Q: The target is a PH domain-containing protein from Euteleostomi: MQDCRVFSHNQLSGNLLRKFKNSNGWQKLWVVFTNFSLFFYKSHQDDYPLASLPLLGYSVTIPSDSENIHKDYVFKLHFKSHVYYFRSESEYSFERWMEVIRSATTSASRNQVPSRKETSPY

The starting binder is a nanobody: QVQLVESGGGLVQAGGSLRLSCAASGSTSRILMTGWYRQAPGKQRELVAAIMRSGRKYYADSVKGRFTLSRDNAKNTVYLQMNSLKPEDTAVYYCNVFLERDYWGQGTQVTVSS

Backbone model:
């Protein structure tokens, strides 16, 4: 049933696959959404994130067919030149992640400063 | 690619009911989520209720038990039945669909007087 842990509408953790910058590889990460940001870990047992992504300014879309991503449950985070692709491994997880991330990207800004600067996963 | 037509807002006394409708037209076959947001003056837009393509529903804690979201797939229409309305439910209610991106209706005013 759960490939993610839901604490509230604005808090979620679970596995997502993040696309490598090359065309076909995906990195499985433990991802925590909290405080309008995503935090990326190698596993749920790690205390320290590899990277973080503040969502202020990002848009969430579904990749077009022309982007040649032949996987289910894919979404795209995009802000200016920053583009990241993620996918879930189930419809339930996909719907949960879409709900919290879209809510964060559509809310008016809050007075929150990310604790870590954005880092490339490549 | 998607047009949304909202209806059903208005003025109602506390304890009353309203039913909002949102009809979607255009390229609707791949809609992933449909729902309602609301925004009161001076406040942030908040998600009120949503229904996913799978049929799974979400309700904000402030409306659980009072609001019911339903979907008529043949008409591409969702309804928000709002019962036991309170003055704090006063807001502009926006229909939203997520297809390849978010699409928004024009908003409909709901005003609940005490």
């Amino acid at each position: 049933m759960q490939d993610c842990r839901v604490f509230s509408h604005n808090q979620l953790s679970g596995n997502l696959l993040r696309k490598f910058k090359n065309s076909n590889g995906w990195q499985k990460l433990w991802v925590v959404f909290t405080n309008f940001s995503l935090f990326f870990y190698k596993s749920h047992q790690d205390d320290y994130p590899l990277a973080s992504l503040p969502l202020l300014g990002y848009s969430v879309t579904i990749p077009s067919d022309s982007e040649n991503i032949h996987k289910d449950y894919v979404f795209k985070l995009h802000f200016k030149s920053h583009v990241y692709y993620f996918r879930s491994e189930s419809e339930y997880s996909f719907e949960r992640w879409m709900e919290v991330i879209r809510s964060a990207t559509t809310s008016a800004s809050r007075n929150q400063v990310p604790s870590r600067k954005e880092t490339s996963p490549y | 690619q998607v047009q949304l037509v909202e209806s059903g807002g208005g003025l109602v006394q506390a304890g009353g009911s309203l039913r909002l409708s949102c009809a979607a037209s255009g390229s609707t076959s791949r809609i992933l989520m449909t729902g309602w947001y609301r925004q009161a003056p001076g406040k942030q837009r908040e998600l009120v209720a949503a229904i996913m393509r799978s049929g799974r529903k979400y309700y904000a804690d402030s409306v659980k038990g009072r609001f019911t979201l339903s979907r008529d797939n043949a008409k591409n229409t969702v309804y928000l039945q709002m019962n036991s309305l309170k003055p704090e439910d006063t807001a502009v209610y926006y229909c939203n669909v997520f297809l390849e991106r978010d699409y928004w209706g024009q908003g409909t005013q709901v005003t609940v007087s005490s």

Where do they meet?

A: The binder covers a target strand, Val60 to Pro63, and a helix running from Glu91 to Thr106. That helix offers acidic Glu95 and Glu99, hydrophobic Phe94 and Met98, and basic Arg102. Numbering is sequential along each chain and follows no antibody scheme. All structures and outcomes here are computed, and none has been measured.

Q: Binder Tyr58 in CDR2 rests against target His9 and Glu99, while Leu99 in CDR3 grazes target Ile62. How do Y58I and L99G together alter recognition?

A: Predicted recognition improves, and this mutant becomes the current lead. The pose shifts: Ile58 stays against target Glu99, and Gly99 takes over from binder Glu100 in making a backbone hydrogen bond with target Ile62. Binder Arg30, Leu32 and Tyr37 gain contacts with target Asp65, Met98 and Arg102, respectively. Glycine may let the loop settle against the strand, but neither mutation can be credited alone.

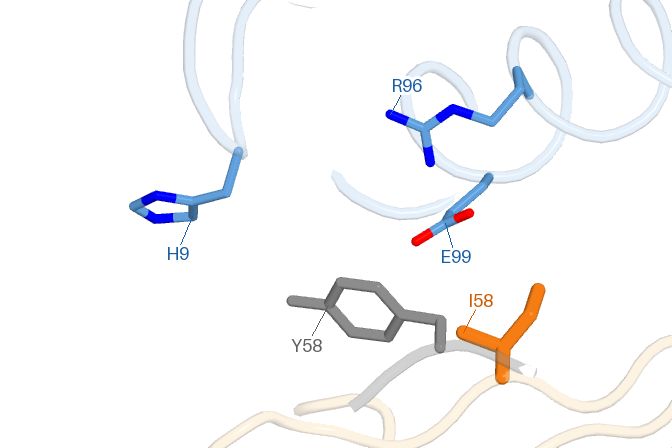
Y58I near target His9, Arg96 and Glu99, with the old side chain gray, the new one orange and target residues blue. Here and below, any dashes link polar atoms that lie close in one sampled model; the text follows the consensus of the predictions, so the two can differ.

Q: Binder Ser54 touches target Glu91 and hydrogen-bonds to Glu95. What is the expected affinity change for S54E?

A: A large decrease, with no reliable pose emerging. A carboxylate placed beside two target glutamates is probably repelled.

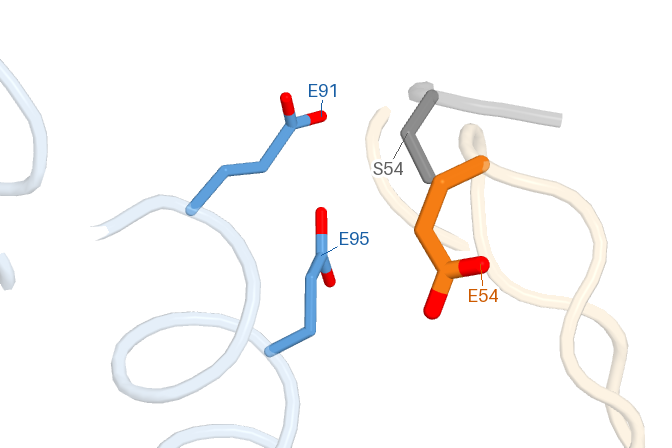
S54E beside target Glu91 and Glu95.

Q: Binder Arg30 bonds to the target's Pro63 backbone and forms a salt bridge with Asp65, while Gly99 pairs with target Ile62. Would R30H with G99I hurt binding?

A: Yes, they are predicted to hurt badly. The binder can't be placed with confidence. A branched side chain may crowd the backbone pairing, though the two effects aren't separated.

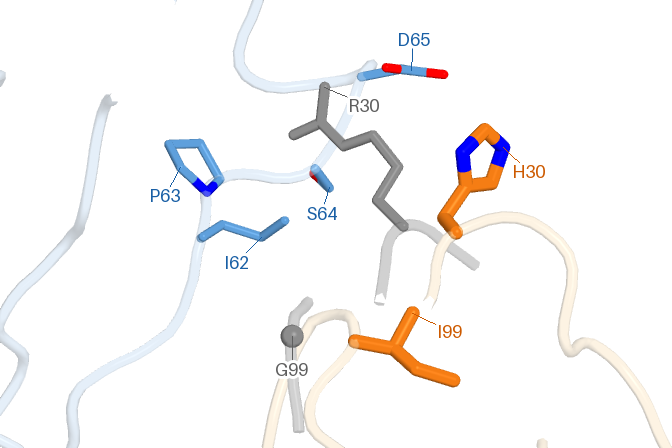
R30H and G99I laid onto the earlier design's pose, with target Ile62 through Asp65.

Q: Binder Met52 lies against target Glu95. What does M52L do to binding?

A: Nothing notable in the model, so methionine stays. Leucine touches the same glutamate, and binder Arg53 gains a salt bridge with target Glu91. One medium-sized hydrophobic side chain apparently substitutes for another.

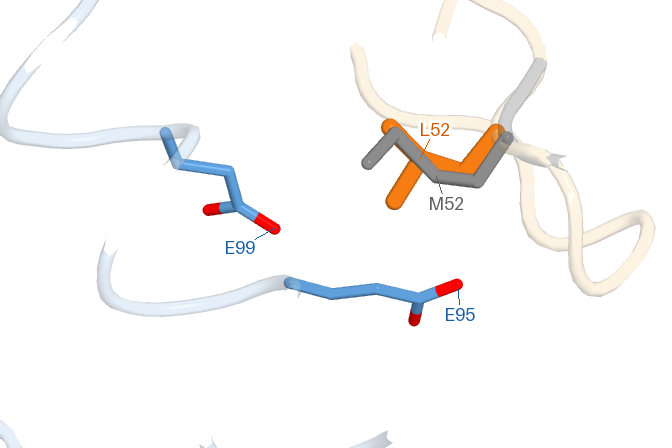
M52L with target Glu95 and Glu99.

Q: How does M52N, putting a polar group against target Glu95, alter recognition?

A: Predicted recognition worsens. The binder adopts a different pose, with Asn52 hydrogen-bonding to target Glu95 and Glu99. Those bonds may not repay the cost of shedding water and giving up nonpolar packing.

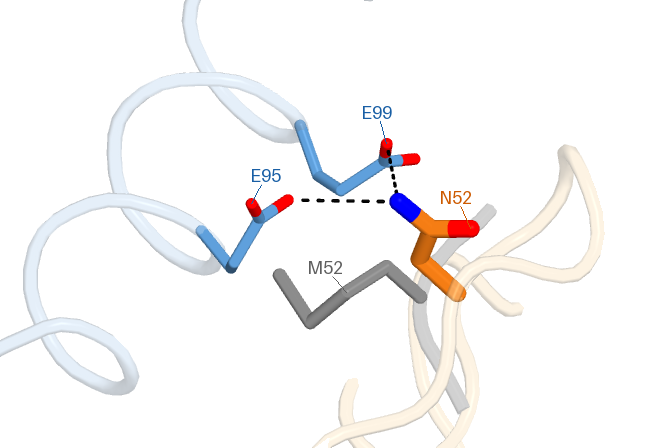
M52N with target Glu95 and Glu99, the old binder laid onto the new pose.

Q: R30E reverses the charge of the binder residue holding target Pro63 and Asp65. What affinity change is expected?

A: None to speak of. Glu30 loses both bonds and leans on target Ile62, while binder Arg53 and Ser54 gain bonds to target Glu91 and Glu95. Either these compensate or the original salt bridge contributes little.

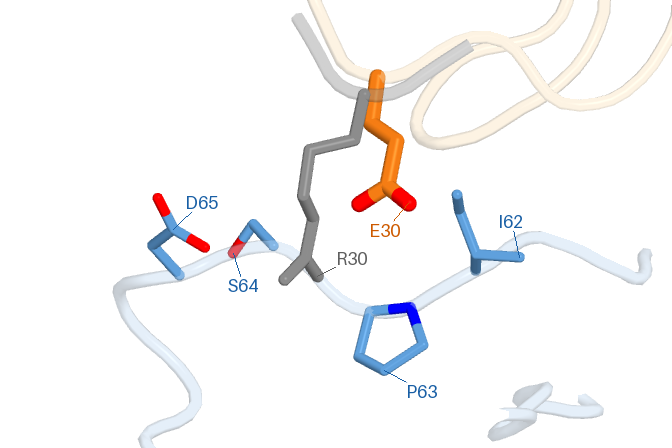
R30E alongside target Ile62 through Asp65.

Q: Would R30S, leaving only a short side chain facing target Pro63 and Asp65, hurt how the binder sticks?

A: No, likely no real effect in the prediction. The pose shifts and Ser30 makes no lasting contact, while binder Arg53 and Ser54 gain the same bonds as before. Arg30 looks dispensable, though it remains in the current lead.

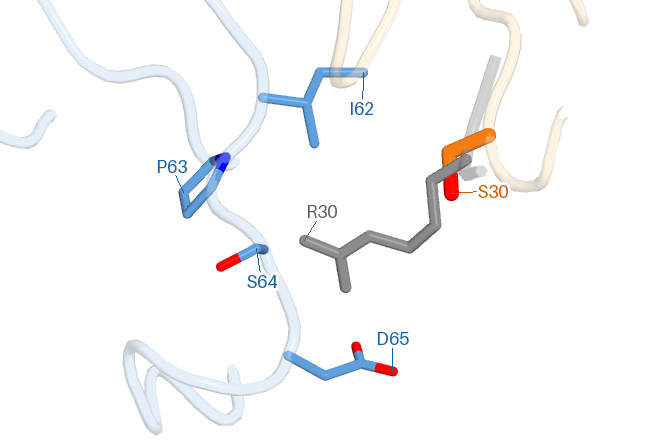
R30S alongside target Ile62 through Asp65.

Q: Binder Ile58 rests on target Glu99. What does I58G do to binding?

A: It weakens predicted binding. Gly58 only brushes target Arg5 and Phe7. Binder Leu47 and Ala50 also meet that phenylalanine, but apparently can't make up for the missing side chain's packing.

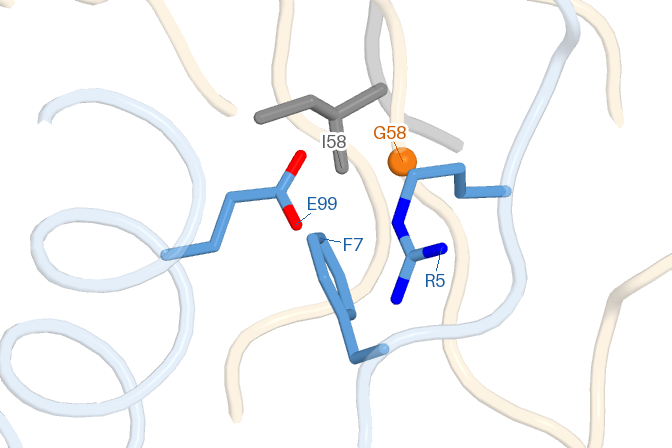
I58G with target Arg5, Phe7 and Glu99.

Q: Binder Phe98 in CDR3 sits against target Val60, Thr61 and Arg102. How does F98L alter recognition?

A: Modelled recognition improves, and F98L joins the current lead. Leucine keeps target Thr61 and Arg102 but lets go of Val60, and binder Glu100 ends up near the like-charged target Asp65. The contacts don't explain the gain; perhaps a smaller hydrophobic group fits more easily between strand and helix.

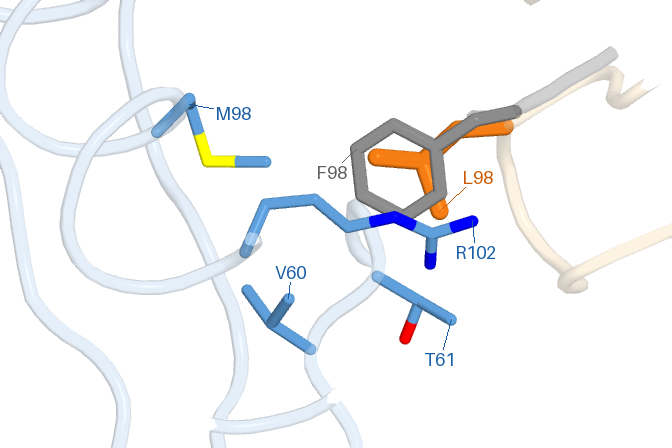
F98L among target Val60, Thr61, Met98 and Arg102.

Q: Binder Arg30 now contacts target Ile62, Pro63 and Asp65, and Met52 still touches target Glu95. What is the expected affinity change for R30W with M52K?

A: A large decrease. The pose shifts, Trp30 finds no stable partner, and binder Leu32 and Ser54 lose contacts with target Met98 and Glu95. Lys52 forms salt bridges with target Glu95 and Glu99 but lies near Arg102. Confining a charge there may be costly, although the tryptophan could share the blame.

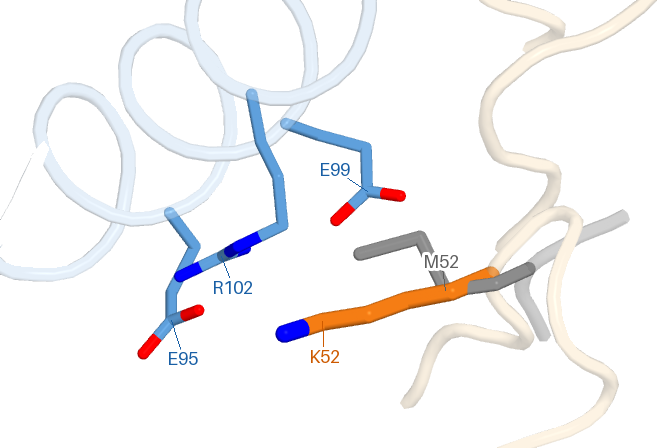
M52K with target Glu95, Glu99 and Arg102, the old binder laid onto the new pose.

Q: Binder Glu100 touches target Ser64 and sits near the negative Asp65. Would E100Q hurt binding?

A: No real effect is predicted, and glutamate stays. Gln100 touches target Ile62 and Ser64 and hydrogen-bonds to Asp65, but binder Arg30 loses its bond to target Pro63. The changes may cancel, or the repulsion may be mild anyway.

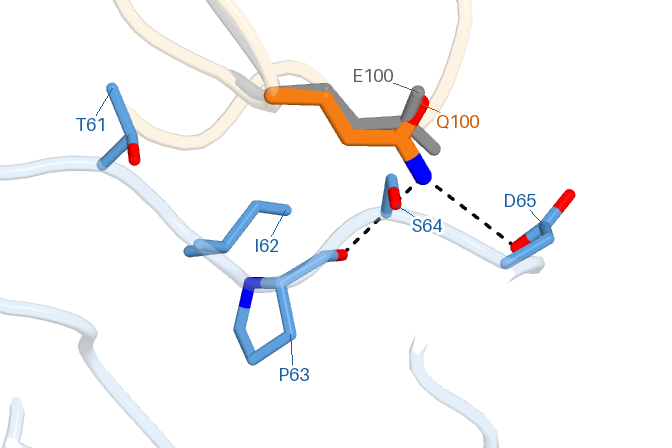
E100Q beside target Thr61 through Asp65.

Q: Binder Gly99 bonds backbone to backbone with target Ile62. What does G99Y do to binding?

A: It greatly weakens computed binding. Tyr99 keeps the bond and adds packing against that isoleucine, which binder Arg30 no longer touches. These contacts hardly account for the drop. The loop may need a shape or a close approach that glycine allows.

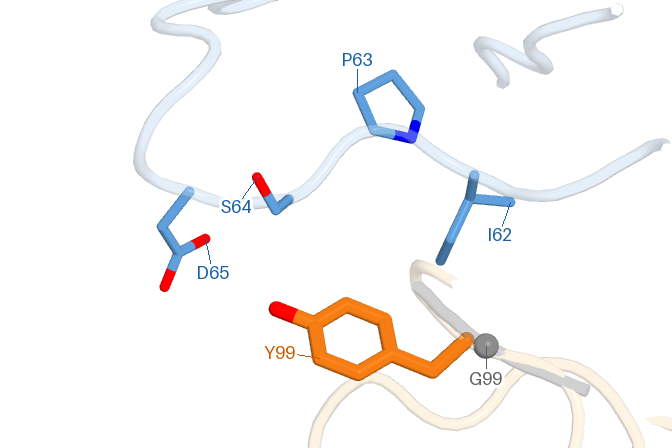
G99Y next to target Ile62 through Asp65.

Q: Back at binder Glu100, next to target Ser64 and Asp65, how does E100L alter recognition?

A: Recognition is predicted to worsen. Leucine still touches target Ser64 and removes the like-charge pairing, but a greasy side chain probably suits this polar edge poorly.

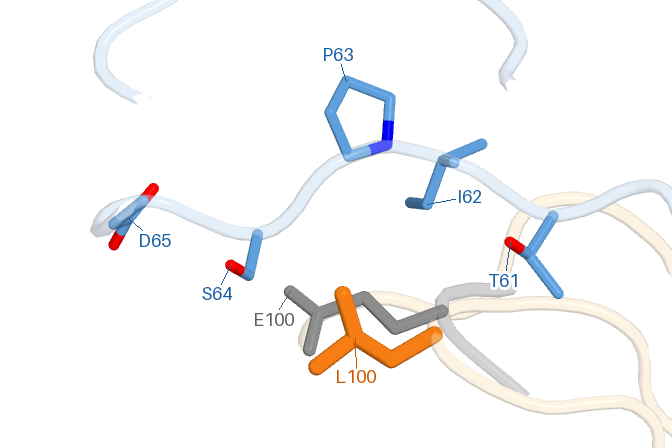
E100L beside target Thr61 through Asp65.

Q: M52F puts an aromatic ring where the binder's methionine meets target Glu95. What affinity change is expected?

A: An increase, so the current lead takes on M52F. Phe52 lies against the same glutamate, and binder Arg56 gains contact with target Tyr92. A broad, rigid ring may cover the glutamate's carbon chain better than methionine or leucine does.

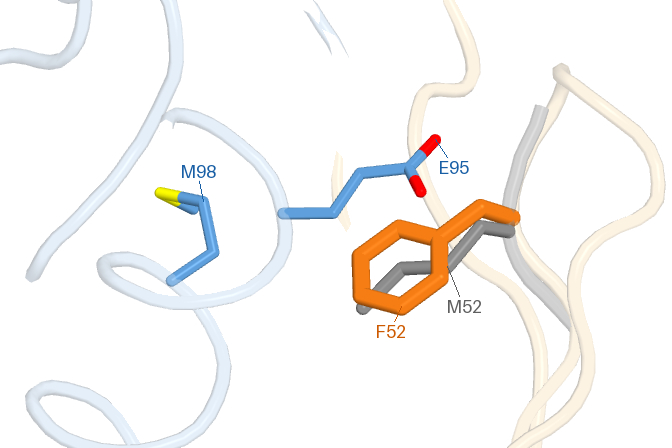
M52F with target Glu95 and Met98.

Q: The binder's Asp102 forms a salt bridge with the target's Arg102. Would D102W hurt how it sticks?

A: Yes, it's predicted to hurt. Tryptophan bonds to the target's Val60 backbone and touches Arg102 and Thr106, but the pose shifts and binder Asn96 loses its hydrogen bond to the arginine. Extra bulk seems a poor trade for those polar interactions.

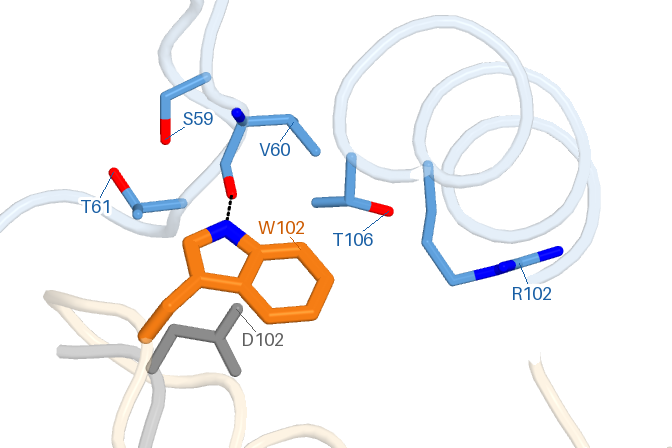
D102W among target Ser59, Val60, Thr61, Arg102 and Thr106.

Q: Given that hydrogen bond from binder Asn96 to target Arg102, what does N96A do?

A: It sharply weakens predicted binding. Alanine scarcely reaches the arginine, and binder Tyr37 loses contact with target Thr106. The asparagine probably helps hold the arginine in place among its other partners.

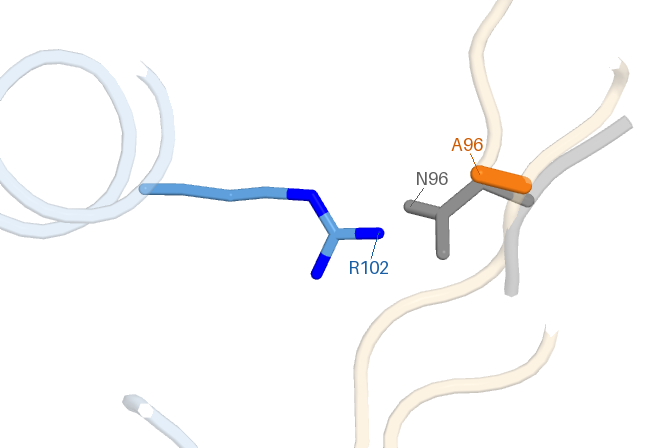
N96A facing target Arg102.

Q: Binder Arg30 contacts target Ile62, Pro63 and Asp65, and Glu100 lies by target Ser64 and Asp65. How do R30K and E100D together alter recognition?

A: Predicted recognition is essentially unchanged, and neither is kept. Lys30 retains target Ile62 and the salt bridge but loses the backbone bond, while Asp100 still touches target Ser64. Both charges are preserved, which may be why little changes.

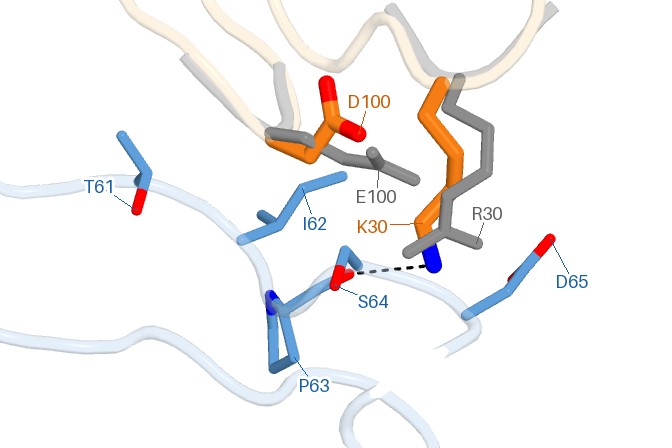
R30K and E100D with target Thr61 through Asp65.

Q: N96D puts a negative charge where the binder hydrogen-bonds to target Arg102. What is the expected affinity change?

A: A decrease. Asp96 does form a salt bridge with the arginine, while binder Arg56 loses contact with target Tyr92. With binder Asp102 already on that arginine, a second carboxylate may cost more to strip of water than it returns.

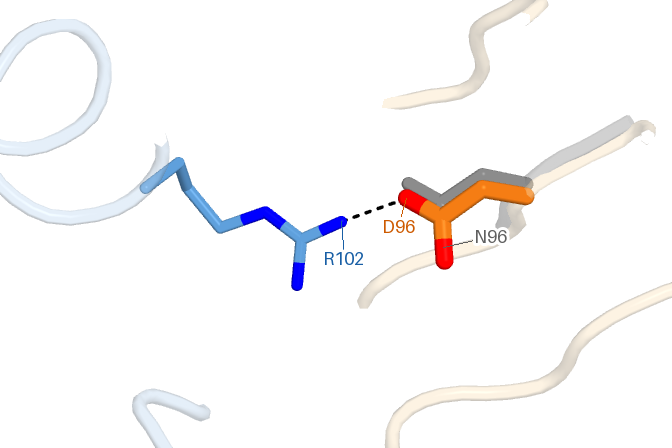
N96D facing target Arg102.

Q: Binder Leu98 now nestles against target Thr61, Met98 and Arg102. Would L98S hurt binding?

A: Yes, according to the prediction. Serine hydrogen-bonds to the arginine but gives up the packing, and binder Arg30 slips off target Ile62. This spot appears to need nonpolar bulk.

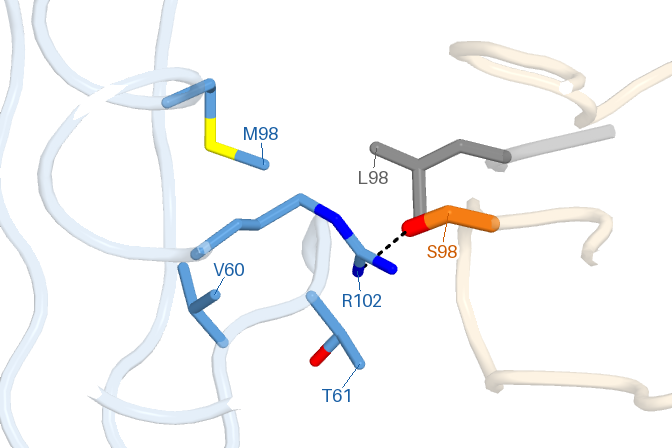
L98S among target Val60, Thr61, Met98 and Arg102.

Q: Which design comes out best overall?

A: The one carrying M52F, Y58I, F98L and L99G. Its interface is confidently modelled, and its predicted binding is far better than the starting binder's. Its sequence is: QVQLVESGGGLVQAGGSLRLSCAASGSTSRILMTGWYRQAPGKQRELVAAIFRSGRKIYADSVKGRFTLSRDNAKNTVYLQMNSLKPEDTAVYYCNVLGERDYWGQGTQVTVSS

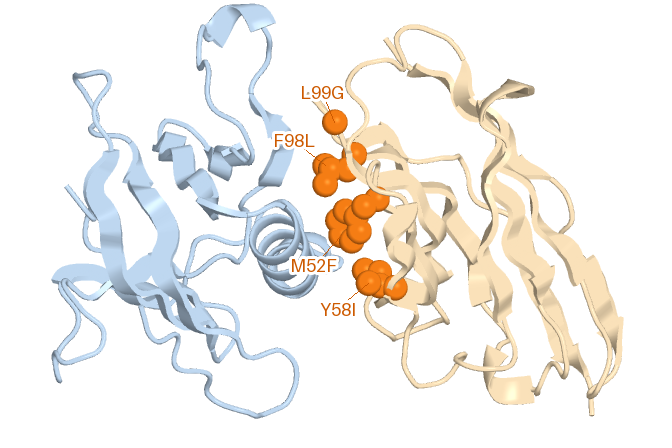
The final complex, with the target pale blue, the binder pale orange and side chains that differ from the start as orange spheres.

Q: What does this target want from a binder?

A: The predictions favor polar partners around target Arg102: a neutral amide at binder position 96 and aspartate at 102, joined in the model by Tyr37. They favor hydrophobic side chains of the proper size nearby, with phenylalanine at binder position 52 against target Glu95, isoleucine at 58 against target Glu99, and leucine at 98 between strand and helix. At binder position 99 they favor glycine, its backbone paired with target Ile62.

Binder position 30 tolerates glutamate or serine despite the arginine's many contacts, and position 100 accepts the polar replacements tried. The predictions argue against an acid at binder position 54 or 96, alanine at 96, bulk at 99 or 102, leucine at 100, and trading the packing at 52, 58 or 98 for a small or polar residue, even where that creates a new hydrogen bond.